Designing a minibinder against the ribonuclease VapC

VapC is a bacterial ribonuclease that serves as the toxin in VapBC toxin–antitoxin systems. The sequence used here may cover just one domain of the protein.

Target sequence: MNSLDTNILLYAVNRDCAEHGACKDLVDSALREPEVWIVAEQVWFELYRLLRNPAVLARPLGASQAADLVSWYRNSSGWMQCAWTPRLMKQLHTQWGQEQFPARRSFDLILAVTLKAHGVNTLYTRNTKNFADLDFFSVVDPLGEILDRRTKAQLE

Starting minibinder, 66 residues: MSYETREERKIKRELVRKTRKLGALPASIERAKRLPAIARTIADLKSLLNAAQAIRTINGLPTSAD

A model of the two together, with the target as the first chain:
């Protein structure tokens, strides 16, 4: 099972971002093979807010357009949905109860615990540092794969 | 002058066809049985068109209503 974080979806719809091409290709691939994808409900809450935010988008959406875009991805993609449940609190406490755990990582940790509990093997994210040290699943940066291919081609 | 894709134009035509079919259903028990399926199809097509228009707004492109 593959999953993605919120920023992948944001980059996929915004041509102004350098990340757009790689993230759009990933999301298009996910839409073609929806049966191997699962997305946490947390992603939809975060996406709605990012789509409304003028600090994030040069042309932020109004309430109805943001809701419509989120609704389409959530309900019409064919991806499975998963949610955090109260019984996952023990797994969460194992991590955020550690000395020096950074408070800013808390929602990324909640996402990671949710995805692990639902059998995710690979998470696609630009923020690999926030997930890789958990050792929960493979963490892949879509742009890292593209840059690696270009570097190998240039050396040959 | 349209920034619509060929797929968006196809979806718009299908939406018009389904909406007209819904309005033409007889007022009967048969209408009550068919309405939910036709209404779901119309909702799916509208959702897709609305998402496409939201993406055009993000990117500074005109909407299909223009």
């Amino acid at each position: 099972m593959n999953s993605l974080d919120t920023n992948i979806l944001l980059y996929a719809v915004n041509r102004d971002c350098a990340e757009h091409g790689a993230c759009k290709d990933l999301v298009d691939s996910a839409l073609r093979e929806p049966e191997v994808w699962i997305v946490a409900e947390q992603v939809w809450f975060e996406l709605y807010r990012l789509l409304r935010n003028p600090a994030v988008l040069a042309r932020p959406l109004g309430a109805s357009q943001a809701a419509d875009l989120v609704s389409w991805y959530r309900n019409s993609s064919g991806w499975m949905q998963c949610a955090w449940t109260p019984r996952l609190m023990k797994q969460l406490h194992t991590q955020w109860g550690q000395e020096q755990f950074p408070a800013r990582r808390s929602f990324d940790l909640i996402l990671a615990v949710t995805l692990k509990a639902h059998g995710v093997n690979t998470l696609y994210t630009r923020n690999t540092k926030n997930f890789a040290d958990l050792d929960f699943f493979s963490v892949v940066d879509p742009l890292g794969e593209i840059l690696d291919r270009r570097t190998k081609a240039q050396l040959e | 002058m349209s920034y619509e894709t060929r797929e968006e134009r196809k979806i718009k035509r299908e939406l018009v066809r389904k909406t007209r079919k819904l309005g033409a259903l007889p007022a009967s028990i048969e209408r009550a049985k068919r309405l939910p399926a036709i209404a779901r199809t119309i909702a799916d097509l509208k959702s897709l068109l609305n998402a496409a228009q939201a993406i055009r707004t993000i990117n500074g492109l005109p909407t299909s209503a223009d």

The site on VapC combines hydrophobic residues, including Val13, Leu57, Leu61, Leu69 and Trp72, with polar ones such as Asn14, Arg15, Gln65 and Asp68. The starting binder meets it with its third helix, from Leu48 to Asn59. Every structure and every effect on binding described here comes from computation, and none has been measured. Each round mutates the running best, which at first is the starting design.

Round 1. Scoring of Lys10→Arg and Pro26→Ala against the target places their predicted binding about level with the running best. These positions, in the binder's first and second helices, have no steady contact with VapC before or after, which probably explains the indifference. Binder Ala54 picks up a contact with target Leu69, to no clear benefit, and neither mutation is kept.

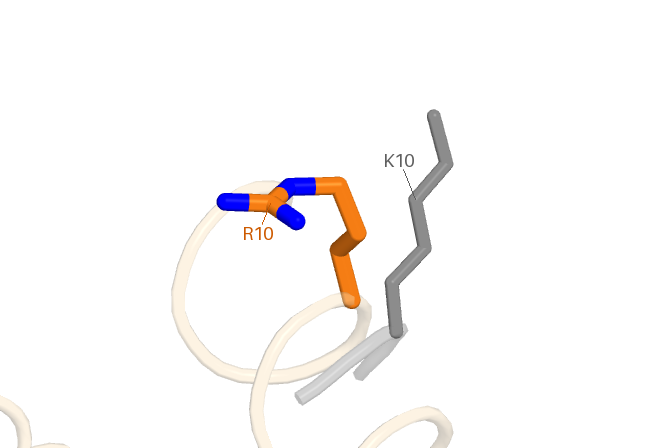
Lys10→Arg with the old binder laid onto the new pose, the old side chain gray and the new one orange; target residues, blue in close-ups, are too distant to appear. The close-ups each come from a single predicted structure, whose polar contacts are dashed; the text follows the consensus of the predictions, so the two can differ.

Round 2. When it comes to Ala54→Trp, predicted binding gets worse. The alanine sits in the third helix against target Leu61 and Gln65, and with tryptophan there the binder cannot be placed confidently. A large indole ring probably does not fit where a methyl group lies close to the target. Alanine stays.

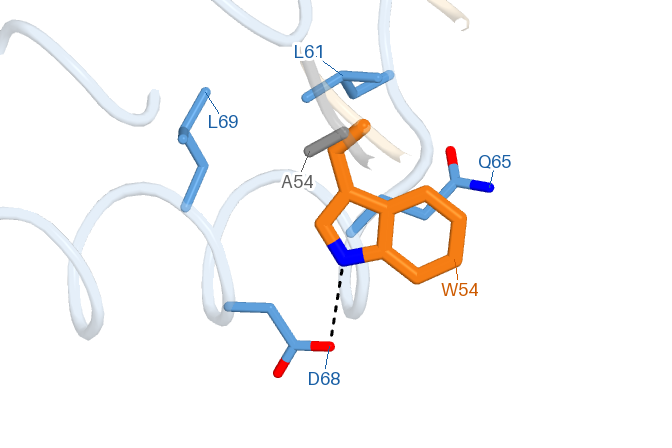
Ala54→Trp beside target Leu61, Gln65, Asp68 and Leu69.

Round 3. The binder with Ala54→Leu and Ile58→Tyr is expected to bind less avidly than the running best. Ile58, a helical turn beyond Ala54, nestles among target Val13, Asn14, Leu57 and Leu61 and makes a backbone hydrogen bond to target Arg59. Both mutations add bulk, so crowding is plausible, but the variant has no reliable pose to show which one matters. Both are dropped.

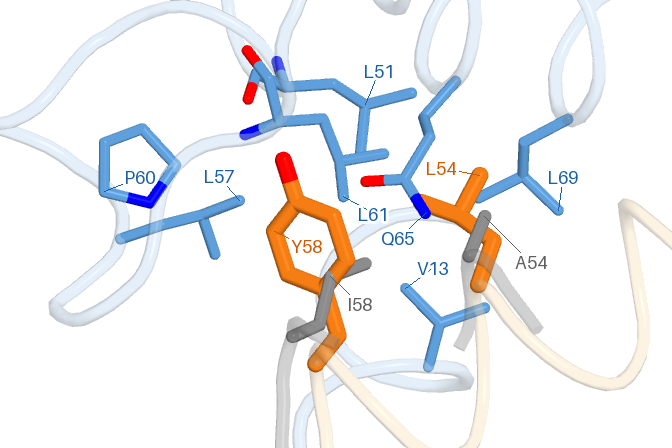
Ala54→Leu and Ile58→Tyr laid onto the earlier pose, near target Val13, Leu57, Leu61 and Gln65.

Round 4. Next come Asn50→Asp and Leu61→Gln in the binder, and predicted affinity worsens. Asn50 rests against target Asp68, while the binder's own Leu61, in a loop, only grazes target Arg15. Aspartate would put one negative charge beside another, a plausible cause, though the mutations come together and the new binding geometry is uncertain. Neither is retained.

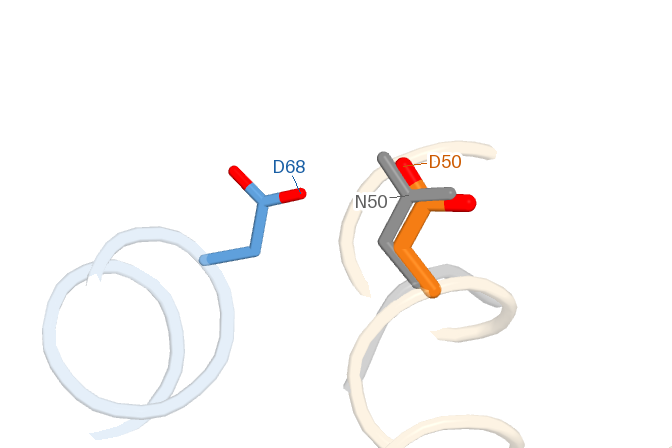
Asn50→Asp next to target Asp68.

Round 5. Scoring of Ile58→Tyr alone places it below the running best in predicted binding. No dependable pose emerges, so this mutation is enough to unsettle the interface without any change at position 54. The hollow formed by target Val13, Leu57 and Leu61 seems to suit a compact, branched side chain better than a long aromatic one with a polar tip. Isoleucine remains.

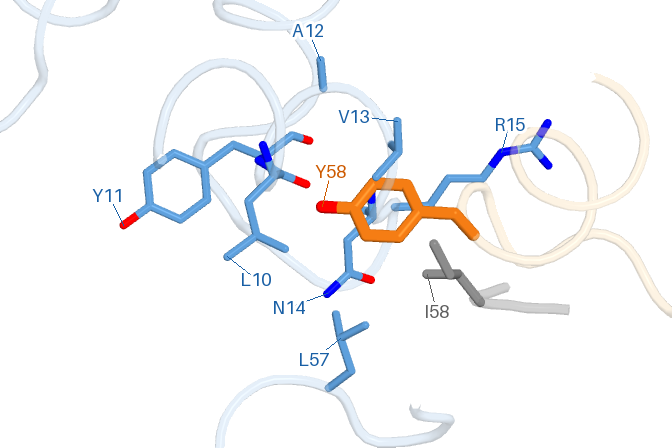
Ile58→Tyr laid onto the earlier pose, with target residues including Tyr11, Val13, Asn14 and Leu57.

Round 6. With Ala54→Val and Thr57→Trp, modelled binding gets worse. Binder Thr57 lies against target Leu61 and Gln65 and hydrogen-bonds to the glutamine. Tryptophan removes the threonine's hydroxyl, while valine adds a branch near the same target residues and favors helices less than alanine does. Either could be responsible, as the variant's placement is unresolved, and the pair is set aside.

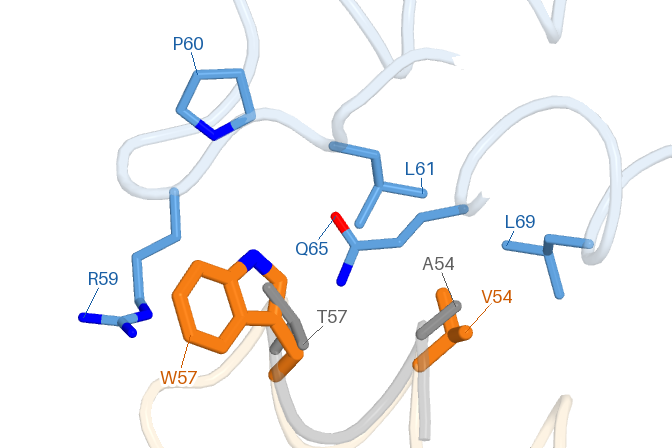
Ala54→Val and Thr57→Trp near target Arg59, Leu61, Gln65 and Leu69.

Round 7. The binder carrying Ile55→Phe and Ile58→Ala is predicted to hold the target less tightly than the running best. Ile55 normally contacts target Val13 and Leu69, sharing the valine with Ile58. The new contacts cannot be read with confidence, but alanine probably leaves a gap that a neighboring phenyl ring cannot fill. Both isoleucines stay.

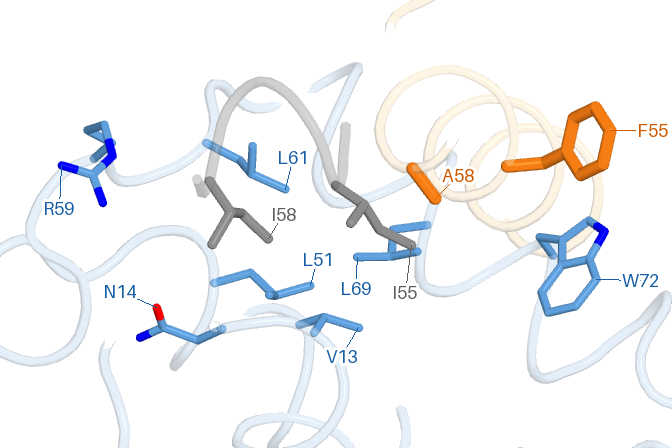
Ile55→Phe and Ile58→Ala laid onto the earlier pose, near target Val13, Leu61, Leu69 and Trp72.

Round 8. The mutations are Thr57→Lys and Ile58→Tyr, and computed affinity falls. The original residues both touch target Leu61, and the variant finds no convincing position on VapC. Lysine may forfeit the threonine's hydrogen bond to target Gln65, but tyrosine is already unfavorable alone, so this shows only that lysine does not rescue it. The running best is unchanged.

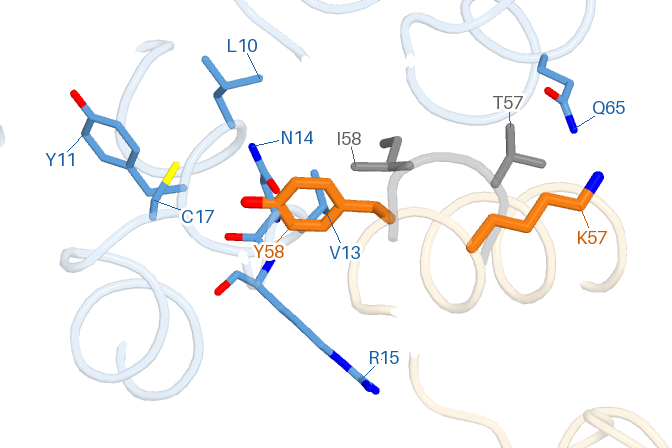
Thr57→Lys and Ile58→Tyr laid onto the earlier pose, near target Val13, Asn14, Arg15 and Gln65.

Round 9. Scoring of Ala51→Val and Ile55→Met puts their predicted binding below the running best. Binder Ala51 sits against target Trp72, and Ile55 against target Val13 and Leu69. Valine may push the helix off the tryptophan, and flexible methionine may fill the isoleucine's space less snugly. Without a trustworthy pose these remain guesses, and both mutations are discarded.

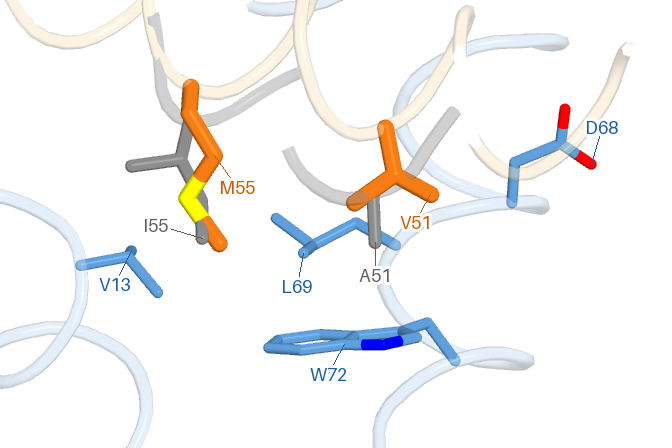
Ala51→Val and Ile55→Met with target Val13, Asp68, Leu69 and Trp72.

Round 10. When it comes to Ala54→Leu and Ile58→Leu, predicted binding weakens. Both original residues contact target Leu61, and the complex becomes uncertain once they are replaced. The helix face is still hydrophobic, so shape is the likelier problem: extra volume at position 54, a shifted branch at 58, or both. Neither leucine is carried forward.

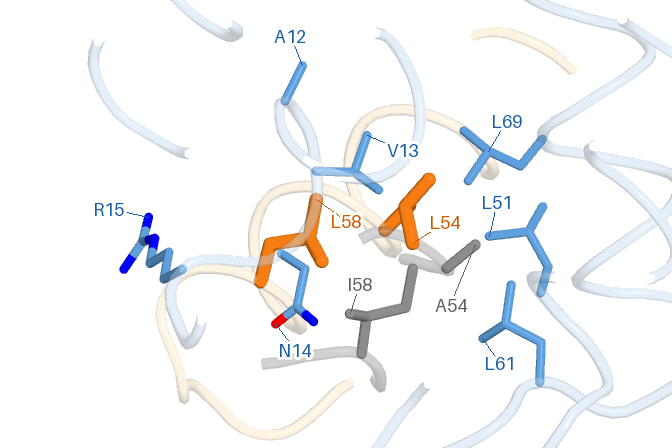
Ala54→Leu and Ile58→Leu laid onto the earlier pose, near target Val13, Asn14, Leu61 and Leu69.

Round 11. The binder with Ile58→Met is expected to bind less avidly than the running best. Methionine is hydrophobic and close to isoleucine in volume, yet the fit among target Val13, Asn14, Leu57 and Leu61 gives way to an ill-defined pose. This suggests that the position depends on isoleucine's particular shape, branched close to the backbone. The mutation is dropped.

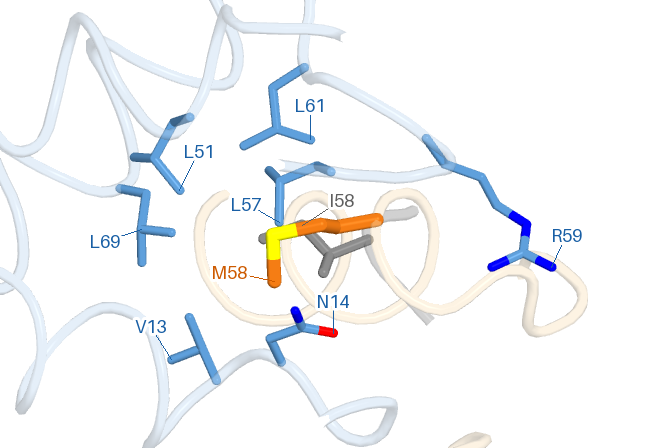
Ile58→Met among target residues including Val13, Asn14, Leu57 and Leu61.

Round 12. Next are Ile58→Leu and Asn59→Phe, and predicted affinity declines. Binder Asn59 hydrogen-bonds to the backbone of target Val13 and Arg15 and also leans on that arginine. A phenyl ring cannot make those bonds, and leucine may disturb the packing next door. The variant has no reliable placement, the effects cannot be separated, and neither mutation is kept.

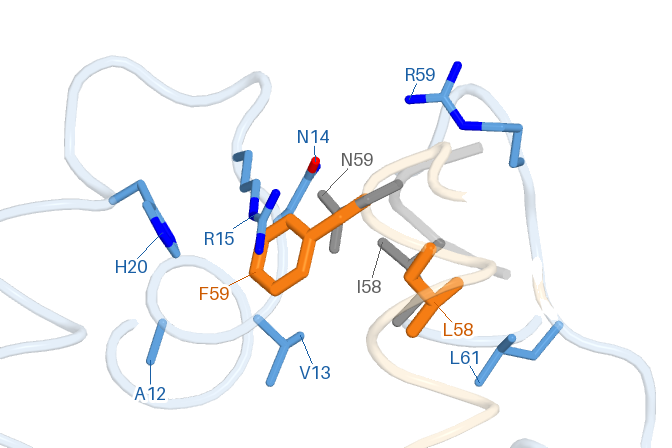
Ile58→Leu and Asn59→Phe laid onto the earlier pose, near target Val13, Asn14, Arg15 and His20.

Round 13. Scoring of Ser28→Val places it far above the running best in predicted binding. The serine, in the binder's second helix, has no steady contact with VapC, whereas valine reaches target Trp72, which binder Leu48 and Ala51 already touch. Replacing a small polar side chain with a branched hydrophobic one probably buries more of that ring without crowding the third helix. This design becomes the running best.

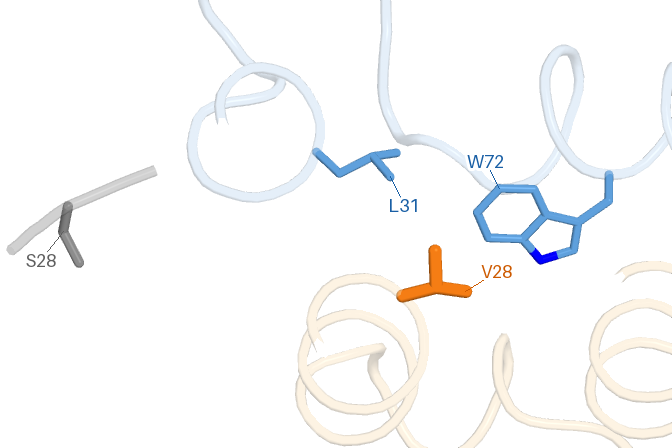
Ser28→Val with target Leu31 and Trp72, the old binder laid onto the new pose.

Round 14. With Thr19→Pro added, modelled binding gets far worse. Neither residue makes a lasting contact with the target, so the contacts do not explain the loss. Position 19 lies in the first helix, where proline, lacking a backbone amide hydrogen, may disrupt the fold that supports the binding surface. Threonine stays.

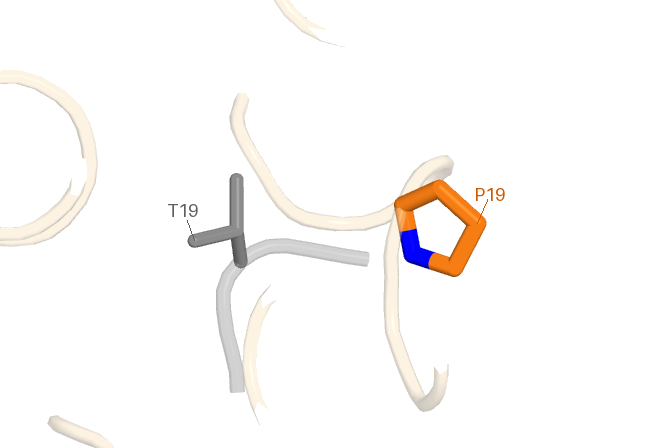
Thr19→Pro with the old binder laid onto the new pose and no target residue near enough to draw.

Round 15. The binder with Ala27→His is expected to bind about as avidly as the running best. The alanine, in the second helix, only brushes target Asp28, Leu31 and Arg32. Histidine settles against Asp28 and Leu31 and hydrogen-bonds to the aspartate. The cost of stripping water from these polar groups may cancel the gain, and the mutation is not adopted.

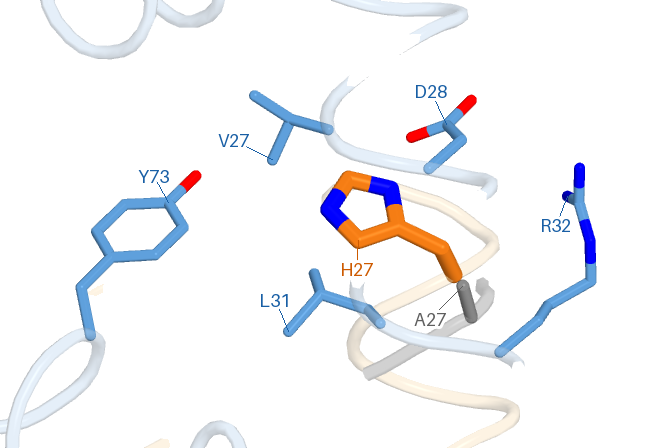
Ala27→His beside target Val27, Asp28, Leu31, Arg32 and Tyr73.

Round 16. The mutations are Val16→Ile and Asp44→Thr, and predicted affinity improves greatly. Position 16, in the first helix, has no steady target contact either way. In the third helix, Thr44 just reaches target Ser76, where the aspartate had no steady partner. Elsewhere, binder Leu25, in a loop, now lies against target Asp28, Leu31 and Arg32. The mutations may act indirectly by adjusting how the binder folds or sits, though neither can be credited alone. Both are kept.

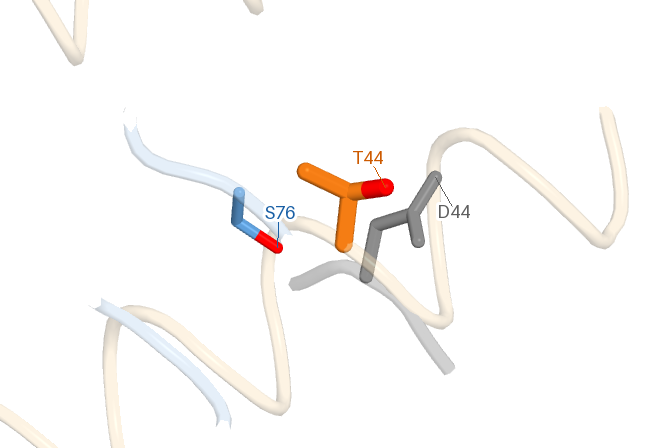
Asp44→Thr next to target Ser76.

The best design overall carries Val16→Ile, Ser28→Val and Asp44→Thr. It is predicted to bind far better than the starting design, with a confidently modelled interface.

Final sequence: MSYETREERKIKRELIRKTRKLGALPAVIERAKRLPAIARTIATLKSLLNAAQAIRTINGLPTSAD

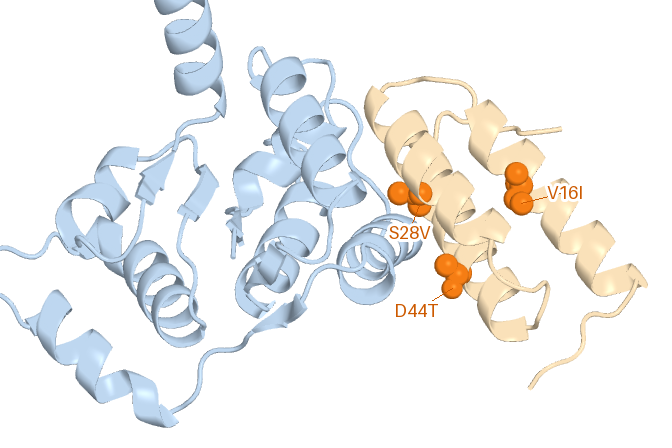
The whole final complex, with the target pale blue, the binder pale orange and the side chains that differ from the start as orange spheres.

The predictions favor a binder whose third helix fits VapC closely. That means small alanines at 51 and 54, and isoleucines at 55 and 58 for the hydrophobic patch around target Val13, Leu61 and Leu69. Short polar side chains supply hydrogen bonds, from Thr57 to target Gln65 and from Asn59 to the backbone of target Val13 and Arg15, while neutral Asn50 sits beside target Asp68. The evidence is most direct for Ala54 and Ile58, since the others are changed only in pairs.

Around that core, the predictions favor wider hydrophobic contact. Binder Val28 joins Leu48 and Ala51 on target Trp72, and binder Leu25 covers target Leu31 and its neighbors, with binder Arg31 hydrogen-bonding to that target leucine's backbone. The binder's Ile16 and Thr44 are favored as a pair. The predictions argue against bulk at position 54, replacing Ile58 even with a similar hydrophobic residue, proline at position 19 in the first helix and, more tentatively, a negative charge facing target Asp68.